A lone phenylalanine is the only aromatic residue in the patch of PqqD considered here, a mostly helical surface of aliphatic and charged side chains, bordered by loops and a short stretch of strand. The protein is the pyrroloquinoline quinone biosynthesis peptide chaperone from Tistrella, and the binder is a nanobody.

Target, possibly a single domain: MNGGELPDPSARPRLARGVRLRQDPVRNRIILLAPESVIEANPSALAVLKACTGEVTIAAMAADLAARFGADRALVEADIRRLIADLVRRRLVVLA

Starting nanobody: EVQLLESGGGLVQPGGSLRLSCAASGRTGSIRTMGWFRQAPGKGREFVATIYWSDGSTYYGDSVKGRFTISRDNSKNTAYLQMNSLRAEDTAVYYCAASLPYIVAPDIPEFYDYWGQGTQVTVSS

Folding the sequences together gives this model.
Amino acid sequence: MNGGELPDPSARPRLARGVRLRQDPVRNRIILLAPESVIEANPSALAVLKACTGEVTIAAMAADLAARFGADRALVEADIRRLIADLVRRRLVVLA
Amino acid sequence: EVQLLESGGGLVQPGGSLRLSCAASGRTGSIRTMGWFRQAPGKGREFVATIYWSDGSTYYGDSVKGRFTISRDNSKNTAYLQMNSLRAEDTAVYYCAASLPYIVAPDIPEFYDYWGQGTQVTVSS
């Protein structure tokens, strides 16, 4: 995979081994905990990260989030694809 | 920690043009997107446009597609909104907004972390 490719909407992302999702109560922020890093994520990404179980396609995530927030599905799907690509590059999410 | 300052609003005739600017200052390295929303009296904030810092991708609200262009100058941490073919319906306070990483609903104002003070655009003959 070259560095500019986005994952196909049929992909089923899953958090990588050892990666956990936590809310930081002191800072009221959502963080992604990995073995050697702490990464800040905003609330709009939380629903995507919670769905990263290996059981849900990116297309299905986009349909659900667009419906829940009254948002444009194509925009949401593009954002989810960008988010997942970045997390795969950082080894926080796997597509297999 | 991030401050956004809009400029360029004003009064313009229908069919005219304006260019809005939004300068970001402070801890700007964490900003993933910058965009524009607008609010007419008695209405909620309407999505206008957003631009992603990393790849320059742009998205527009349906009511402004083909007339408005969002752009960015990386060296100045500034986003621009070029508004052409203005109509009376474009009259509103225009707000610049910026998000931290990983926004997944760019047209939902509640997901933006930082907001400017707003600049008035009035389209009137």
């Amino acid at each position: 995979m070259n560095g500019g490719e986005l994952p196909d909407p049929s992909a089923r992302p899953r958090l990588a081994r050892g990666v956990r999702l936590r809310q930081d109560p002191v800072r009221n922020r959502i963080i992604l905990l990995a073995p050697e890093s702490v990464i800040e994520a905003n609330p709009s990404a939380l629903a995507v990260l919670k769905a990263c179980t290996g059981e849900v396609t990116i297309a299905a995530m986009a349909a659900d989030l667009a419906a829940r927030f009254g948002a444009d599905r194509a925009l949401v799907e593009a954002d989810i694809r960008r988010l997942i690509a970045d997390l795969v590059r950082r080894r926080l999410v796997v597509l297999a | 920690e991030v401050q956004l300052l809009e400029s360029g609003g004003g009064l313009v005739q229908p069919g005219g043009s304006l260019r809005l600017s939004c300068a970001a200052s402070g801890r700007t390295g964490s900003i993933r997107t910058m965009g524009w929303f607008r609010q007419a009296p008695g209405k909620g904030r309407e999505f206008v446009a957003t631009i992603y810092w990393s790849d320059g991708s742009t998205y527009y609200g349906d009511s402004v597609k083909g007339r408005f262009t969002i752009s960015r100058d990386n060296s100045k941490n500034t986003a621009y909104l070029q508004m052409n073919s203005l109509r009376a319906e474009d009259t509103a306070v225009y707000y610049c907004a910026a998000s931290l990483p990983y926004i997944v609903a760019p047209d939902i104002p509640e997901f933006y972390d930082y907001w400017g003070q707003g600049t008035q655009v009035t389209v009137s003959s």

All structures and changes in binding described here come from prediction, and none is measured at the bench. Each candidate is built on the best design so far, called the parent, and compared with it. Mutations are always in the nanobody, and numbering runs sequentially along each chain instead of following an antibody scheme.

## Candidate 1: I103L/F111W

I103L/F111W reshapes one hydrophobic CDR3 side chain and enlarges another. The starting nanobody has no reliable placement on the target, so neither original residue has known partners. Per the model, the pair probably lowers affinity. The variant cannot be placed either, leaving the decline unexplained.

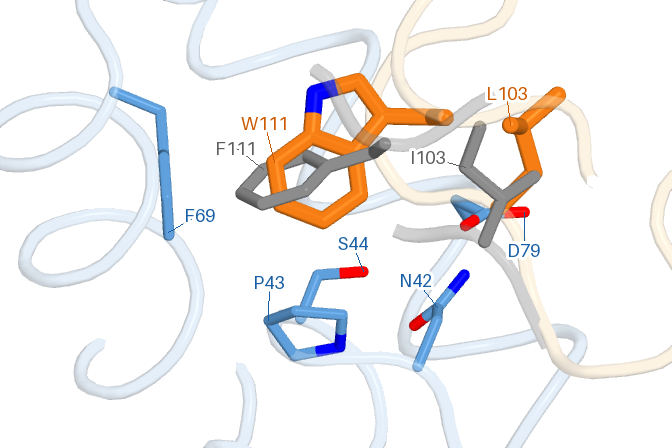
I103L/F111W is shown with target N42, S44, F69 and D79, with old side chains in gray, new ones in orange and target residues in blue. These views use one predicted model apiece and draw its polar contacts as dashes; only those that persist from model to model count as bonds in the text.

## Candidate 2: S57L/V104T

S57L/V104T makes a CDR2 position hydrophobic and a CDR3 position more polar, again with no established contacts. The binder bearing these mutations is predicted to stick less well than the parent. Its position remains uncertain, and neither change can be singled out.

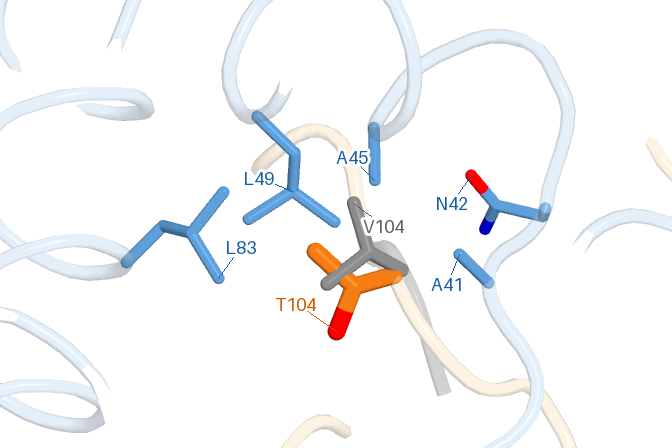
V104T is shown with target A41, N42, A45 and L83, the old binder laid onto the new pose.

## Candidate 3: Y52F/F111L

Y52F/F111L removes a hydroxyl from CDR2 and an aromatic ring from CDR3, both without known partners. Against the target, the variant performs worse than the parent in the prediction. No dependable complex emerges to show why.

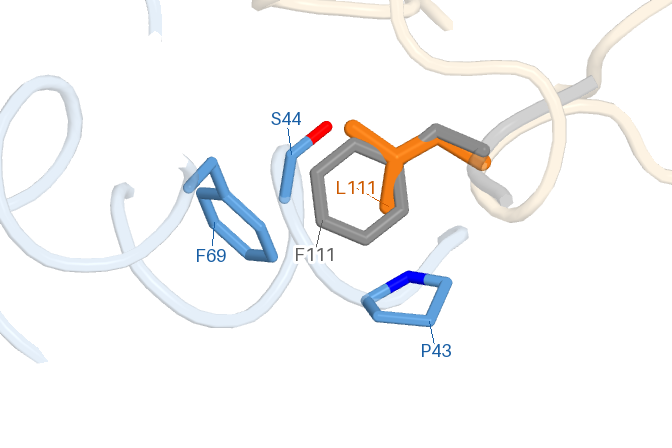
F111L is shown with target P43, S44 and F69.

## Candidate 4: Y52K/Y102Q

Y52K/Y102Q exchanges tyrosines in CDR2 and CDR3, whose contacts are unresolved, for flexible polar residues. With these in place, predicted binding falls. Losing the rings may cost useful packing surface, but there is no trustworthy structure to check this against.

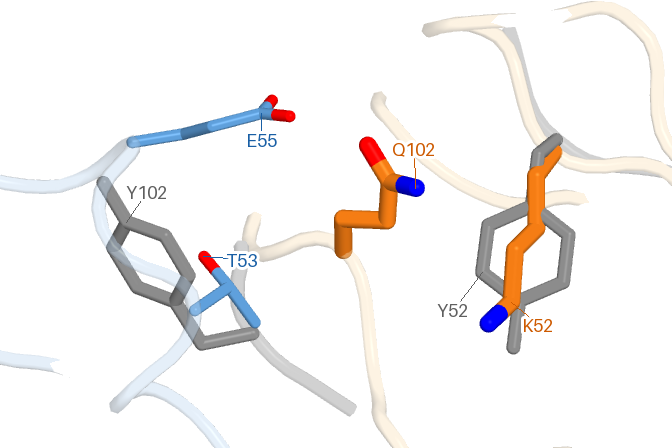
Y52K/Y102Q is shown with target T53 and E55, the old binder laid onto the new pose.

## Candidate 5: Y52R/I108N

Y52R/I108N puts a positive charge in CDR2 and an amide in CDR3, at positions with no defined contacts. The variant is expected to bind about as well as the parent and is not retained. Since neither docks convincingly, the tie says little about what these positions tolerate.

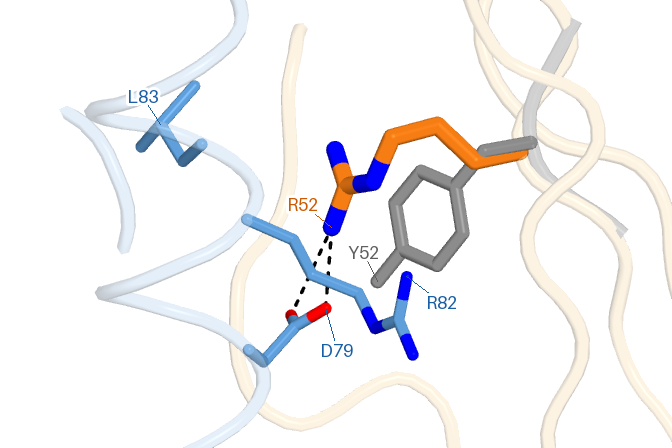
Y52R is shown with target D79, R82 and L83, the old binder laid onto the new pose.

## Candidate 6: D107S

D107S removes a negative charge from CDR3, where the aspartate has no assignable partner. Computed binding is preserved at roughly the parent's level. The placement is still unresolved, and the starting sequence remains the parent.

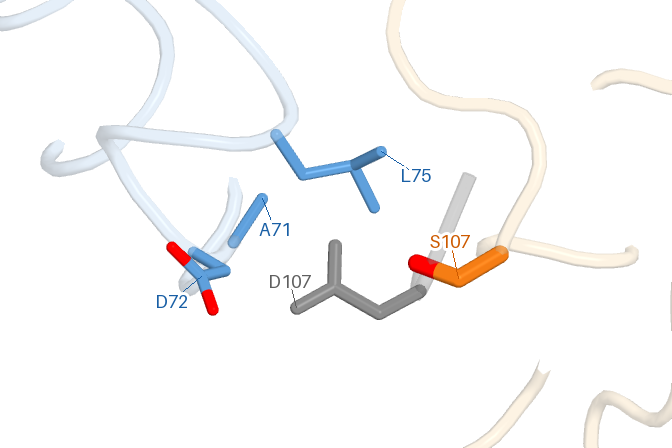
D107S is shown with target A71, D72 and L75.

## Candidate 7: P101K/F111M

P101K/F111M replaces a rigid proline and a bulky ring in CDR3, neither with known contacts, by long, flexible side chains. The model suggests that this boosts affinity, and the variant becomes the parent.

A well-defined complex now appears. Binder K101 lies against target E40, A41 and N42, while binder M111 rests on target S44 and F69. Lysine complements the acidic E40, and removing proline may free the loop to align with the target's strand. Methionine may mould itself to F69. Because the mutations arrive together, their shares cannot be separated.

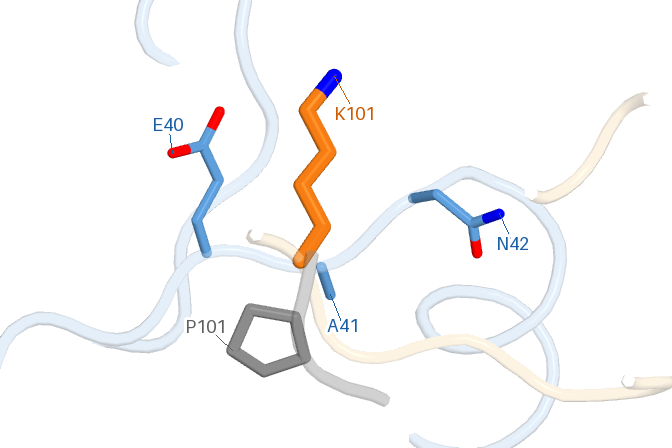
P101K is shown with target E40, A41 and N42.

## Candidate 8: Y102L

Y102L alters a CDR3 tyrosine that sits against target I39, A41 and L83 and hydrogen-bonds to D86. Its backbone pairs with that of target E40 and N42. The binder bearing Y102L is predicted to stick far better than the parent, and it is carried forward.

Leucine keeps the hydrophobic contacts and backbone pairing while giving up the bond to D86. Nearby, binder I103 gains a backbone hydrogen bond to target R82, and binder V104 reaches target L83. The smaller side chain probably lets the loop settle more closely, which seems to outweigh the lost polar contact.

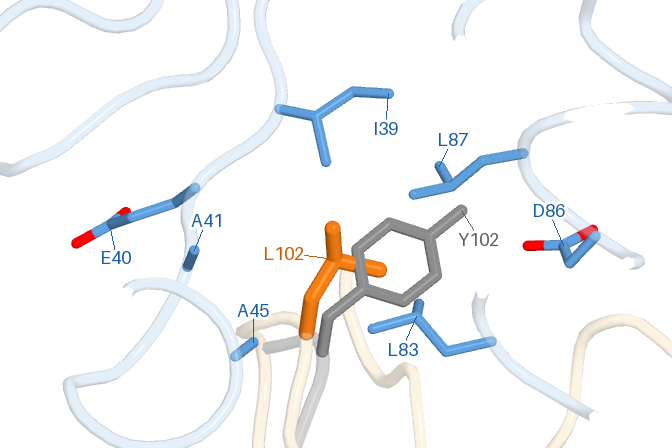
Y102L is shown with target I39, E40, A41, L83 and D86.

## Candidate 9: S99I

S99I places a branched hydrophobic residue near the start of CDR3, where serine makes no consistent contact with the target. The variant performs far worse than the parent in the model and loses its defined placement. Interface contacts do not explain this, although the added bulk may distort the loop from within.

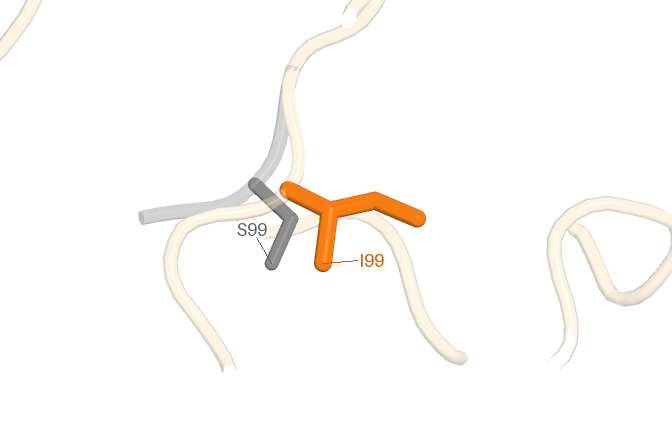
S99I is shown with the variant laid onto the earlier pose, where no target residue is close enough to draw.

## Candidate 10: L102Q/V104R

L102Q/V104R makes two CDR3 positions polar. L102 contacts target I39, A41 and L83. V104 nestles among target S44, V48, D79, I80 and L83, with a backbone hydrogen bond to S44. With both mutations in place, predicted binding falls steeply.

The complex is no longer well defined. An amide and a large charged group probably suit these mostly nonpolar recesses poorly, though either change could dominate.

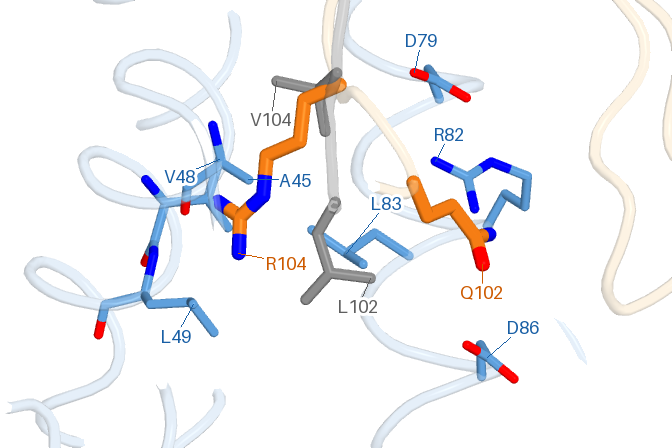
L102Q/V104R is shown with target V48, D79, R82 and L83, the variant laid onto the earlier pose.

## Candidate 11: Y59L

Y59L changes a CDR2 tyrosine that lies along target L75, A78, D79 and R82, hydrogen-bonding to D79 and to the backbone of A78. The variant is predicted to bind less avidly than the parent.

Leucine touches only L75 and D79 and forms no hydrogen bonds. Binder I103 also loses its bond to target R82, and binder V104 shifts from target D79 and L83 toward A45. The tyrosine's reach and hydroxyl therefore seem to steady CDR3 as well as CDR2.

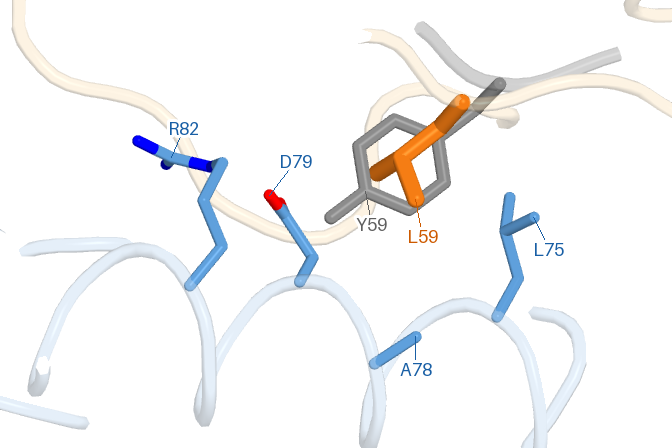
Y59L is shown with target L75, A78, D79 and R82.

## Candidate 12: Y52E

Y52E replaces a CDR2 tyrosine that both leans on and hydrogen-bonds to target D79 and R82. Modelled binding under this mutation is severely impaired.

Glutamate loses those contacts and brings its negative charge close to D79. Binder I103 and V104 shift just as they do with Y59L. Although the nearby R82 might seem to invite an acid, repulsion from D79 and loss of the ring probably prevail.

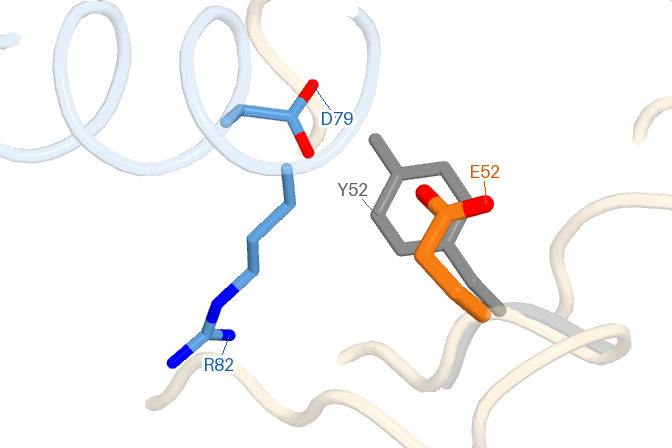
Y52E is shown with target D79 and R82.

## Candidate 13: D55Q/Y59W

D55Q/Y59W neutralizes a CDR2 aspartate that grazes target R82 and R89, and enlarges the tyrosine lying along target L75, A78, D79 and R82. Per the model, affinity probably drops sharply, and no reliable placement survives. Tryptophan lacks the tyrosine hydroxyl and may crowd the helix, while glutamine forfeits attraction to the arginines. Either could be responsible.

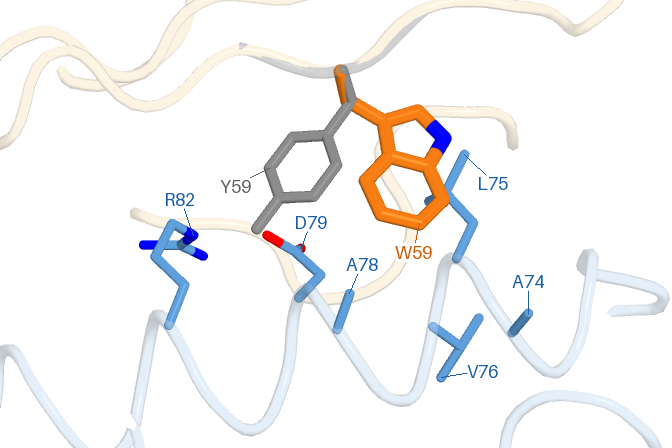
Y59W is shown with target L75, A78, D79 and R82, the variant laid onto the earlier pose.

## Candidate 14: D107E/I108L

D107E/I108L makes two conservative changes in CDR3. D107 touches target A71 and L75 and hydrogen-bonds to the backbone of D72, while I108 meets target F69 and A71. The binder bearing them is predicted to stick better than the parent and takes its place.

E107 keeps the hydrogen bond and the L75 contact, and L108 stays on F69, but neither touches A71 here. Binder F47 leaves target L75, and binder D62 no longer sits close to the like-charged target D72. Relief of that repulsion may help, but the contacts do not clearly explain the gain or assign it to either mutation.

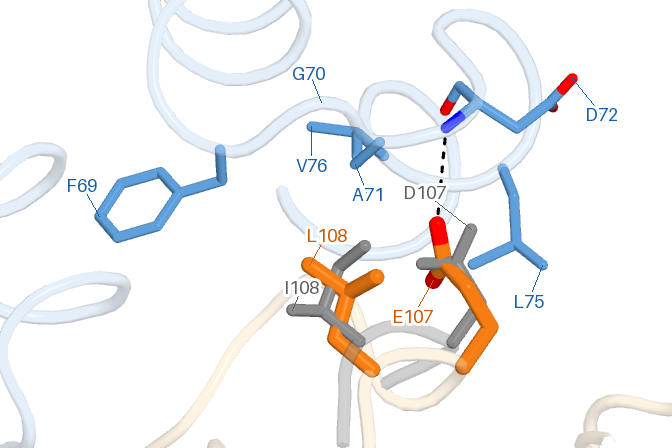
D107E/I108L is shown with target F69, A71, D72 and L75.

## Candidate 15: S54N/S57G

S54N/S57G alters two CDR2 serines. S54 only brushes target D86 and R90, whereas S57 rests against target R82. The variant is computed to perform far worse than the parent and cannot be placed with confidence. Glycine removes the side chain that meets R82 and may loosen the loop, while asparagine may be too large for its position.

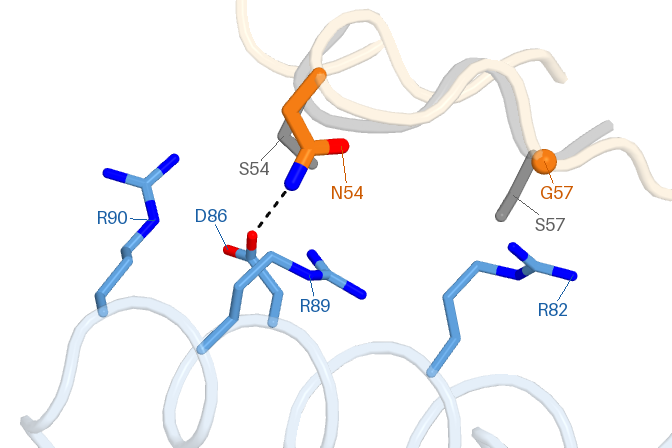
S54N/S57G is shown with target R82, D86, R89 and R90.

## Candidate 16: E110K

E110K reverses the charge of a CDR3 residue that has no persistent target contact. With it in place, predicted binding rises, and the variant becomes the parent.

The lysine now lies against target F69, probably using its long hydrocarbon stem to cover more of the ring. Removing a negative charge could also help, although K110 forms no salt bridge with the target.

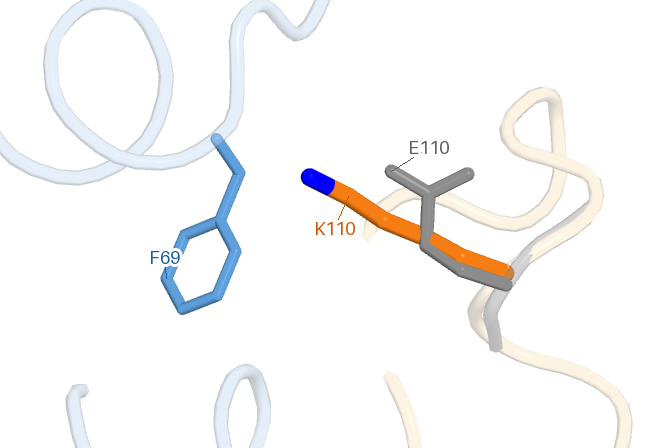
E110K is shown with target F69.

## Candidate 17: S54Y/L102T

S54Y/L102T enlarges a CDR2 serine at the fringe of target D86 and shortens the CDR3 leucine that contacts target I39, A41 and L83. The variant is expected to bind far less avidly than the parent, and the defined complex is lost. Threonine may underfill the hydrophobic recess, and tyrosine may crowd the edge of the interface, but the two effects cannot be separated.

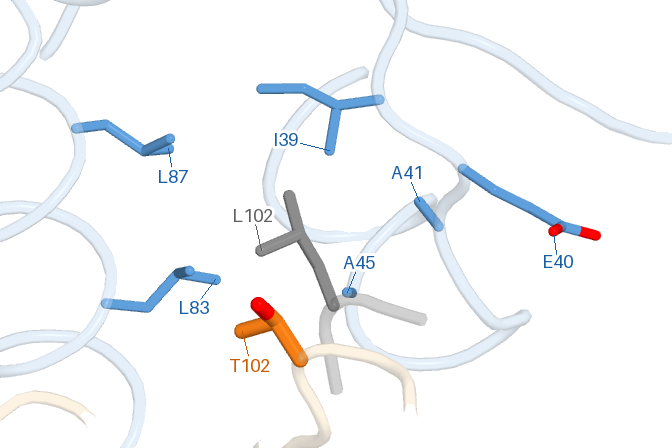
L102T is shown with target I39, A41, L83 and L87.

## What the target favors

The best design is candidate 16, which carries P101K/Y102L/D107E/I108L/E110K/F111M, all in CDR3. It has a confidently modelled interface and is predicted to bind far better than the starting nanobody.

Final nanobody: EVQLLESGGGLVQPGGSLRLSCAASGRTGSIRTMGWFRQAPGKGREFVATIYWSDGSTYYGDSVKGRFTISRDNSKNTAYLQMNSLRAEDTAVYYCAASLKLIVAPELPKMYDYWGQGTQVTVSS

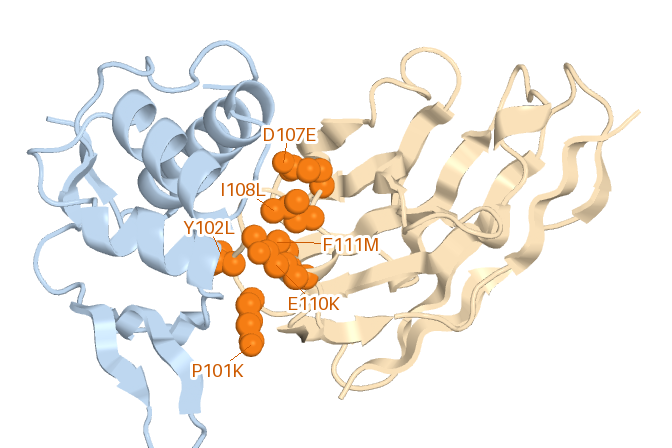
The final complex is shown with the target in pale blue, the binder in pale orange and the side chains that differ from the start as orange spheres.

The predictions favor a CDR3 that pairs its backbone with target E40 and N42 and presents compact hydrophobic side chains beside them. Leucine at binder position 102, against target I39, A41 and L83, has the strongest support from a single mutation. Binder V104 fits among target V48, I80 and L83, and binder K101 forms a salt bridge with target E40 in the final complex. Farther along the loop, flexible side chains with hydrocarbon surface (L108, K110 and M111) gather around target F69, while binder E107 hydrogen-bonds to the backbone of target D72.

In CDR2, the predictions favor tyrosines at 52 and 59, which combine packing with hydrogen bonding along the target helix bearing A78, D79 and R82. Binder S57 rests on target R82, and binder D55 pairs with target R89.

The changes to avoid on this evidence are an acid at binder position 52, leucine at 59 and a bulky replacement for S99. Polar residues at 102 or 104, larger ones at 54, glutamine at 55, glycine at 57 and tryptophan at 59 are also disfavored, though less certainly, since each appears only alongside another mutation.